# Nanobody recognition of a Rhizobium FluMu domain protein

The target is the Mu-like prophage FluMu N-terminal domain-containing protein from Rhizobium.

Target sequence: MAKAPTSSTEKTRRVPKIVVSAPGGPRRRAGYGFGPAETSFTEEQLGEAGETLIEAWRADPLLKVDVRIDEESEQETGNNDSQ

Starting nanobody, numbered sequentially rather than by an antibody scheme: QVQLQESGGGLVQPGGSLRLSCAASGFLSLFYYNSWVRQAPEKGLEWVSTIDGLSDTTYYKDSVKGRFTVSRDNAKNTLYLQMNSLKPEDAAQYYCARSVELTLSDDDDMYDLRGQGTQVTVSS

In silico complex, binder last:
Amino acid sequence: MAKAPTSSTEKTRRVPKIVVSAPGGPRRRAGYGFGPAETSFTEEQLGEAGETLIEAWRADPLLKVDVRIDEESEQETGNNDSQ
Amino acid sequence: QVQLQESGGGLVQPGGSLRLSCAASGFLSLFYYNSWVRQAPEKGLEWVSTIDGLSDTTYYKDSVKGRFTVSRDNAKNTLYLQMNSLKPEDAAQYYCARSVELTLSDDDDMYDLRGQGTQVTVSS
Repeated sequence: MAKAPTSSTEKTRRVPKIVVSAPGGPRRRAGYGFGPAETSFTEEQLGEAGETLIEAWRADPLLKVDVRIDEESEQETGNNDSQ
Repeated sequence: QVQLQESGGGLVQPGGSLRLSCAASGFLSLFYYNSWVRQAPEKGLEWVSTIDGLSDTTYYKDSVKGRFTVSRDNAKNTLYLQMNSLKPEDAAQYYCARSVELTLSDDDDMYDLRGQGTQVTVSS
């Protein structure tokens, strides 16, 4: 049988990330600054405050909030979107 | 530790109501699809309901639509299932589960994480 291309078997995994952008130009909300380019956050980067932060960002009509899914090796979390 | 912990099960009469809770720890449920699945002794695993963590879009198995309501409390990182008009066929062990992608599936392998469950018994 051909092996399915899944992250759980091959030491990679699918990692959800929140992405935030401000298409209309620079915008600060809840202590973070955003611009037209997406800023990406992992769960680890946001920590226990993450749902509060994300809800504040979603409530701002000038911010766009989405989820993207990345494939990562087992040991790589949290470093892929530095300013 | 990454965990899901269900609670709120119990014994109820037909036509009664229960509210199940699922506390997530070690991860943010908003990043995932969050589902309720159930298993009765004489049946395999059965998908019941799903909520999209970011958009709050909800999905229901046809047989529970109109009777069950799935919801989230962001501040508590907790998923709920309000079950009304309970029937004997709803009696089962209920589990919450998460997935990165929308699955709506009876296959346990389609979920990344599942709790240990809470028992719902419906009898007169």

All structures and binding outcomes described here are computed predictions, not measurements.

## CDR1 and the target helix

The first design carries L28→S/F31→Y in CDR1. Binder L28 lies against target G50 and E51 and hydrogen-bonds through its backbone to target E43, while binder F31 sits among target P16, K17, I18, T42, E43, L46 and I54. The design ranks far lower than the start, which remains the working design. No reliable binding pose emerges, possibly because the largely nonpolar pocket around F31 cannot accommodate an added hydroxyl.

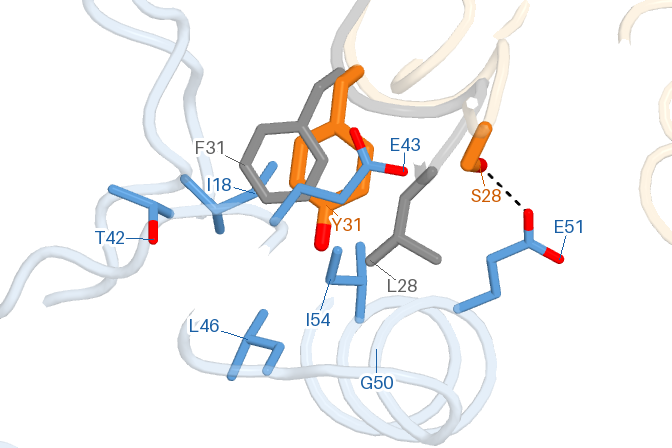
F31→Y and L28→S near target I18, E43, L46 and E51, with old side chains gray, new ones orange and target residues blue. Each close-up shows one of several predicted models, with close polar atoms joined by dashes; the text counts only contacts that most of the models share.

L28→K/L30→G/V100→P again replaces L28, along with L30, which touches target E51 and I54, and CDR3 residue V100, which touches target R14 and I69. The combination is predicted to be strongly deleterious. It yields no dependable complex, and the cost of losing two leucines cannot be separated from that of constraining CDR3 with proline.

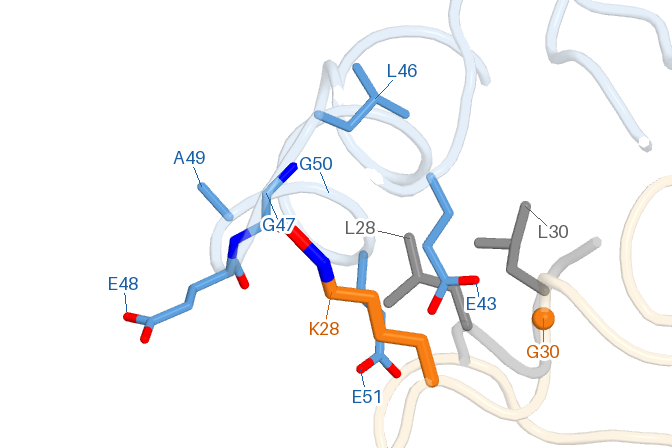
L28→K and L30→G beside target E43, L46, G50 and E51.

S29→T/F31→Y pairs a serine that has no lasting target contact with the phenylalanine in the pocket. This design ranks far worse, and its placement is uncertain. Tyrosine at position 31 is now common to two large losses, making it the likely cause, although it is not tested alone.

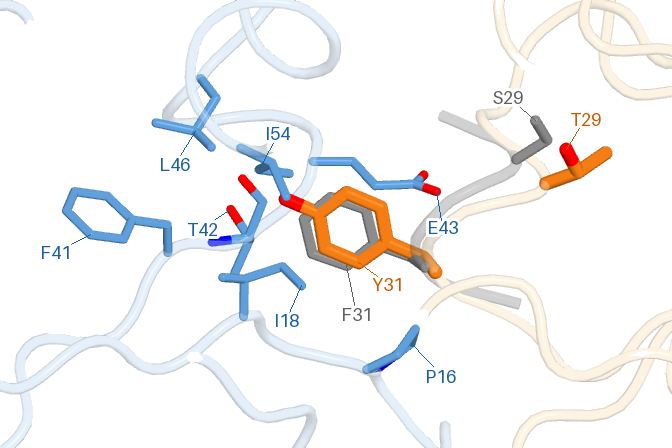
F31→Y and S29→T with target P16, I18, E43 and L46.

L28→S/L30→G/N34→M removes both leucines flanking target E51 and replaces N34, which makes no persistent contact. The set is predicted to be neutral and is not carried forward. Binder S28 keeps the leucine's contacts and adds a hydrogen bond to the backbone of target E51. The backbone of binder G30 also bonds to that glutamate, and binder L54 gains contact with target I18. Polar bonds may thus compensate for lost hydrophobic surface.

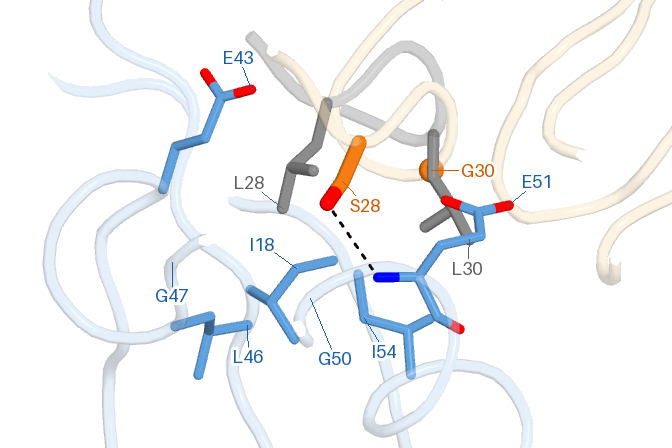
L28→S and L30→G against target E43, G50, E51 and I54.

L28→I/F31→L changes the branching of the residue beside target G50 and E51 and takes the aromatic ring out of the pocket. It ranks higher and becomes the working design. Binder I28 retains the backbone bond and rests on target E43, L46 and G50. Binder L31 reaches only target P16, I18 and E43, while binder L54 picks up target I18. The pocket evidently accepts a smaller hydrophobe, but either substitution could account for the gain.

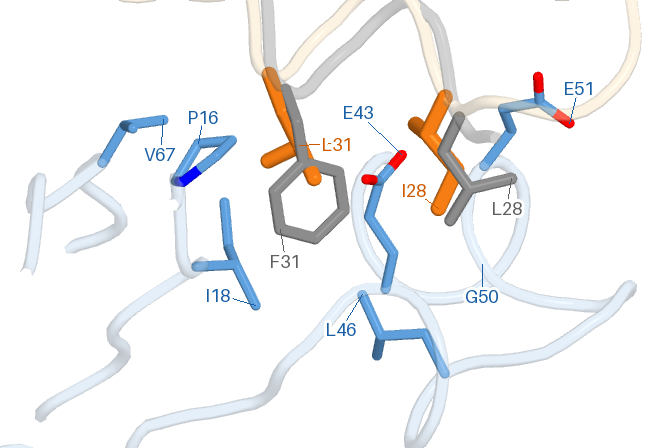
F31→L and L28→I among target P16, I18, E43, L46 and G50.

## The pocket and the neighboring strands

In F27→V/L31→W, the first of the outgoing residues only grazes target E43, and the second contacts target P16, I18 and E43. The result is expected to be a much weaker binder than the working design. No convincing pose is found, plausibly because tryptophan is too large for the space between helix and strand.

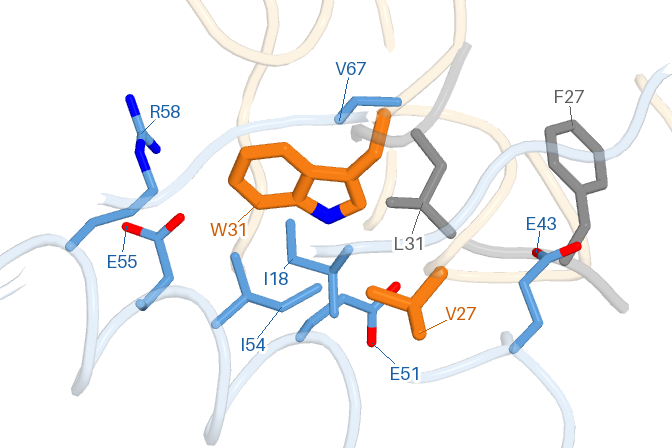
L31→W and F27→V, overlaid on the earlier design's pose, with target I18, E43, I54 and V67.

I28→Y/V100→Y replaces the isoleucine on target E43, L46 and G50 and the valine on target R14 and I69. The pair is predicted to be harmful. Binder Y100 keeps the valine's partners, and Y28 extends to target E51 and I54 while bonding to the backbones of target E43 and G47. However, binder Y32 loses its packing and hydrogen bond with target E43, which may outweigh these additions.

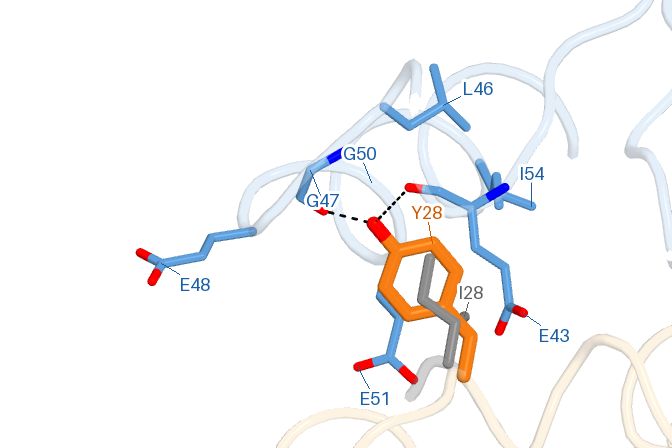
I28→Y alongside target E43, L46, G47, E51 and I54.

I28→E/L31→I/Y32→R alters three residues that all touch target E43, with L31 and Y32 also meeting target P16. The design ranks far lower and has no trustworthy pose. A glutamate near the acidic helix could be repelled, and the other substitutions could disturb the fit around the target proline.

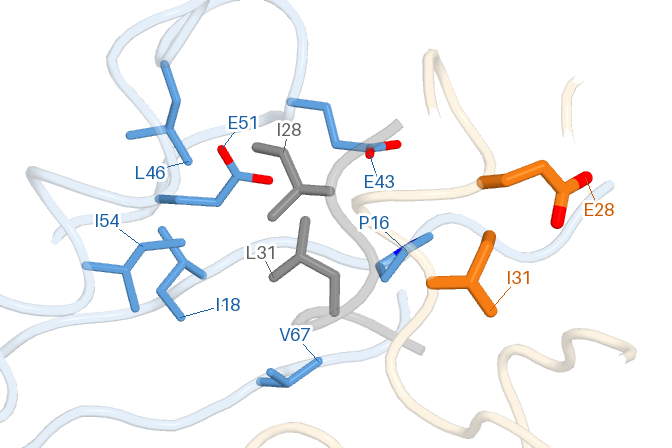
I28→E and L31→I, placed on the earlier design's pose, near target P16, I18, E43 and E51.

L54→Y/V100→W enlarges two residues facing the strands. In CDR2, L54 contacts target I18, R58, D66 and V67, while binder V100 lies on target R14 and I69. This design ranks worse. Binder Y54 preserves a backbone bond to target R58 and adds a bond to the backbone of target V65, but leaves target I18. Binder W100 trades target I69 for P16, and binder L31 gains target V67. The large rings may fit these strands less well than compact aliphatic groups.

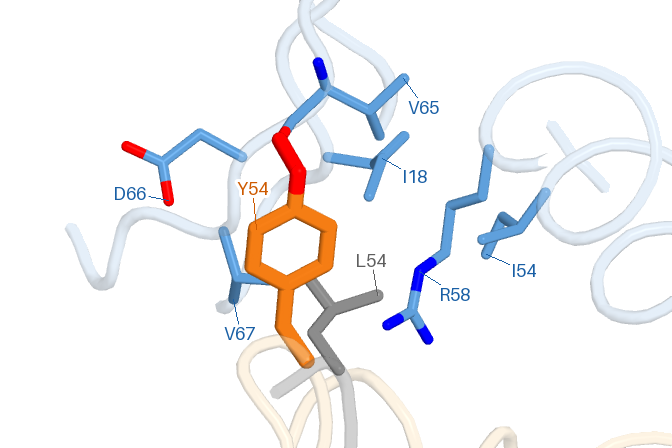
L54→Y facing target I18, R58, V65, D66 and V67.

## The acidic helix face and the pocket beside it

L30→S shortens the side chain resting on target E51 and I54. This single substitution is predicted to be beneficial and joins I28 and L31 in the working design. Serine still touches target I54 and now hydrogen-bonds to target E51 through both backbone and hydroxyl. Elsewhere, binder L31 gains target K17 and binder L54 loses target I18. A small hydrogen-bond donor probably suits the glutamate's carboxylate better than leucine does.

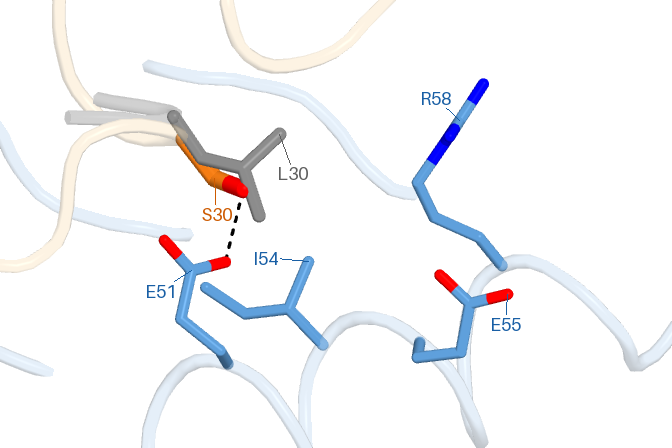
L30→S next to target E51, I54, E55 and R58.

L31→D/V100→Y changes the leucine touching target P16, K17, I18 and E43 and the valine now touching target P16 and I69. The pair is predicted to be very harmful, and the binding geometry is unresolved. Aspartate would probably have to shed water to enter the pocket, only to face the like charge of target E43.

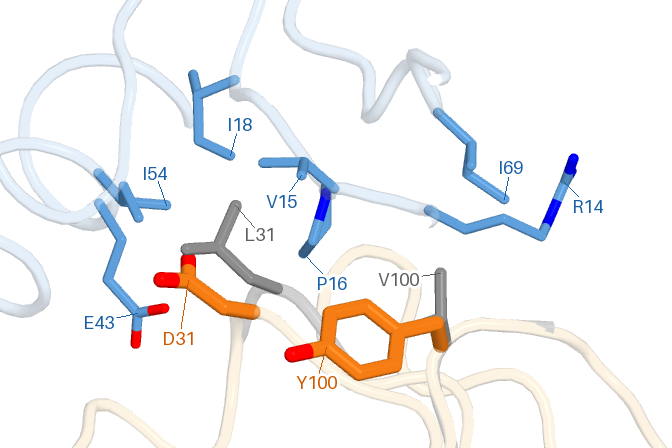
L31→D and V100→Y, superimposed on the earlier design's pose, with target R14, P16, I18, E43 and I69.

L31→W/E101→D enlarges the same pocket residue and shortens the CDR3 glutamate that forms a salt bridge with target R14. The design ranks far worse and cannot be placed reliably. Both designs containing W31 fare this way, which supports crowding as the explanation, though a shorter reach to the arginine may contribute.

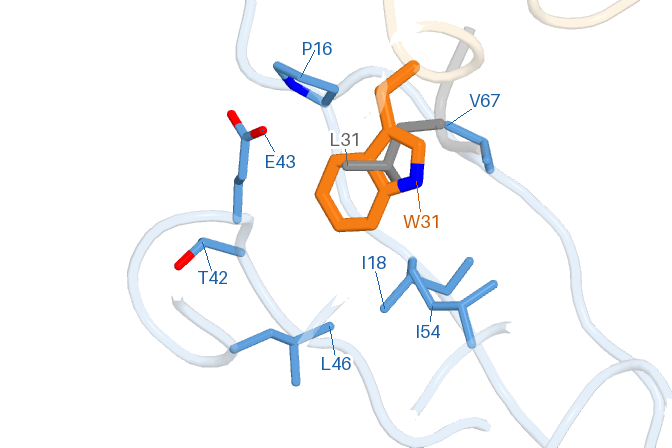
L31→W among target P16, I18, E43, L46 and I54.

I28→F/S30→L/M110→D replaces the isoleucine on target E43, L46, G50 and E51, the serine bonded to target E51, and a CDR3 methionine without stable contacts. A much weaker binder is expected. Binder F28 stays on the helix and L30 touches target E51 and I54, but the hydrogen bonds from binder positions 29 and 30 to that glutamate disappear. Binder L31 also loses target K17. The broken polar network is a likely cause, consistent with the earlier benefit of serine alone.

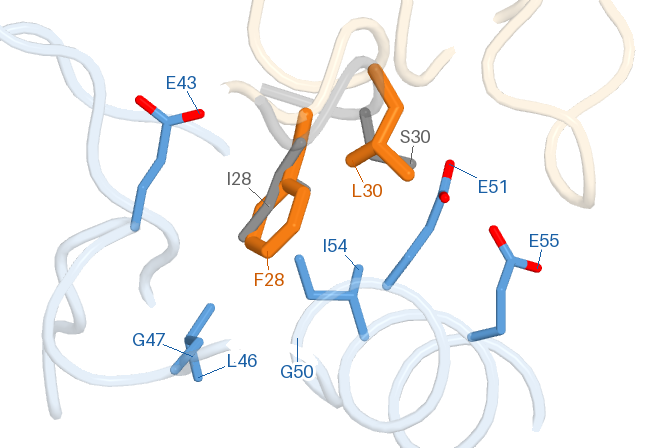
I28→F and S30→L along target E43, L46, G50, E51 and I54.

I28→F/L31→F puts rings in place of that same helix-facing isoleucine and the leucine on target P16, K17, I18 and E43. The design ranks lower. Binder F31 adds target T42, L46 and I54, whereas F28 leaves target L46 and G50 for G47. Target E51 loses a hydrogen bond from binder S29 and a salt bridge from framework R72, and target E55 loses its bond to binder N74. Two bulky rings may shift the loop at the expense of these polar contacts.

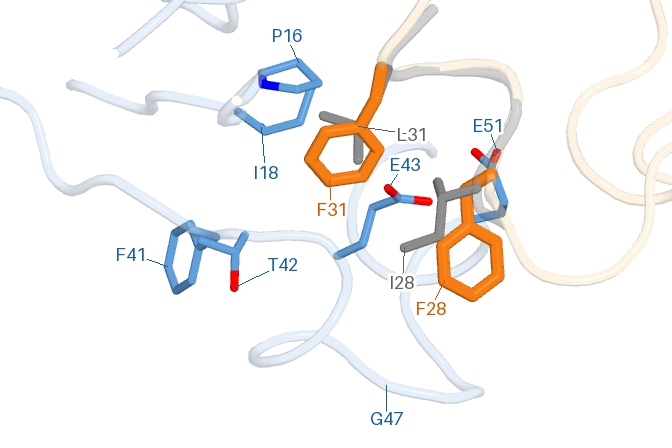
L31→F and I28→F with target P16, I18, E43, G47 and E51.

## CDR1 and CDR2 across helix and strand

L31→K/S55→Q/V100→M involves the pocket leucine, a CDR2 serine that just brushes target R58, and the valine on target P16 and I69. Together they are predicted to be highly deleterious, with no well-defined complex. Burying lysine's charge is a plausible penalty even with target E43 nearby, but its effect is not isolated.

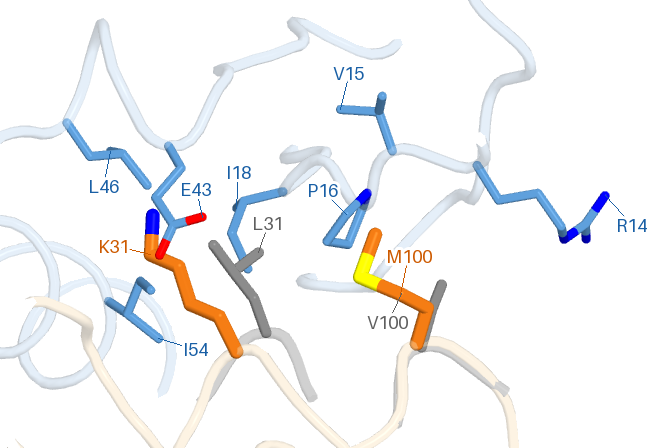
L31→K and V100→M, laid over the earlier design's pose, near target R14, P16, I18 and E43.

S30→K/L54→D replaces the serine bonded to target E51 and the leucine against target R58, V65, D66 and V67. It ranks far lower, and no credible pose results. Although each new charge has an opposite charge nearby, lysine probably cannot reproduce serine's short-range bonds, and aspartate would bring an acid close to target D66 while removing nonpolar surface.

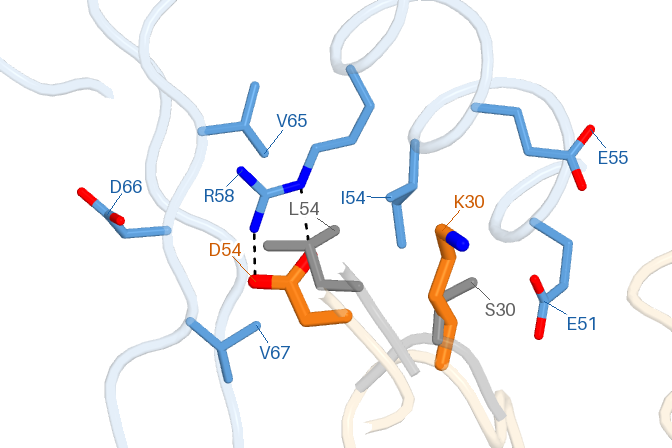
L54→D and S30→K with target E51, R58, D66 and V67.

I28→L/L31→F/D56→G restores the starting residues at the helix contact and in the pocket, and removes a CDR2 aspartate in marginal contact with target R58. This design ranks better and becomes the working design. Binder L28 touches target E43, G50 and E51, F31 adds target T42 and L46, and L54 regains target I18. Binder S29 loses a hydrogen bond to target E51, and E101 loses packing on target R14 but keeps its salt bridge. G56 has no consistent partner.

The contacts do not fully explain this result, since the opposite changes at positions 28 and 31 are predicted to be helpful in the starting design. Binder S30 may alter which pair fits best, or glycine may let CDR2 settle differently.

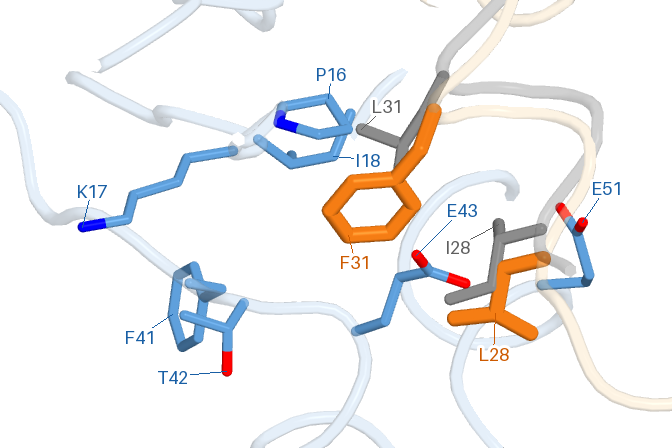
L31→F and I28→L among target P16, I18, T42, E43 and E51.

L54→Q changes only the leucine that spans target I18, R58, V65, D66 and V67. The substitution is predicted to be strongly deleterious and is not retained. Glutamine keeps most contacts, including the backbone bond to target R58, and adds a bond to the backbone of target V65, but no longer packs against the arginine. The new bond apparently cannot repay the cost of placing an amide among nonpolar side chains.

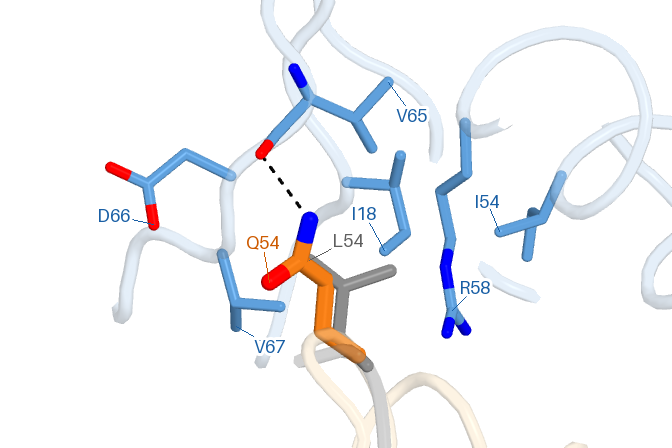
L54→Q beside target I18, R58, V65, D66 and V67.

## The whole interface

The best design overall differs from the start by L30→S/D56→G, ranks far higher than it, and has a confidently predicted interface.

Final sequence: QVQLQESGGGLVQPGGSLRLSCAASGFLSSFYYNSWVRQAPEKGLEWVSTIDGLSGTTYYKDSVKGRFTVSRDNAKNTLYLQMNSLKPEDAAQYYCARSVELTLSDDDDMYDLRGQGTQVTVSS

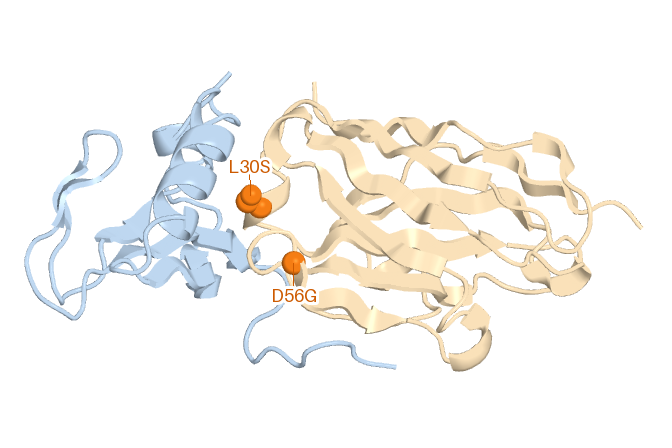
The final complex, with the target pale blue, the binder pale orange and the changes from the start, L30→S/D56→G, as orange spheres.

The predictions favor two hydrophobic anchors on the binder: phenylalanine or leucine at position 31, between the target's helix and strand, and leucine at position 54, against target I18 and V65 to V67. Around them, polar groups satisfy the target's charges. Binder S29, S30 and R72 engage target E51, binder Y32 and the backbone at position 28 bond to target E43, and binder E101 pairs with target R14. Leucine or isoleucine suits position 28, valine suits position 100, and glycine is compatible with position 56.

The predictions disfavor designs with charge, tyrosine or tryptophan at position 31, polar replacements at 54, long side chains at 30, or aromatic rings at 28 and 100, although most of this evidence comes from combined substitutions. Added hydrogen bonds appear most useful when they leave the hydrophobic anchors and neighboring polar contacts intact.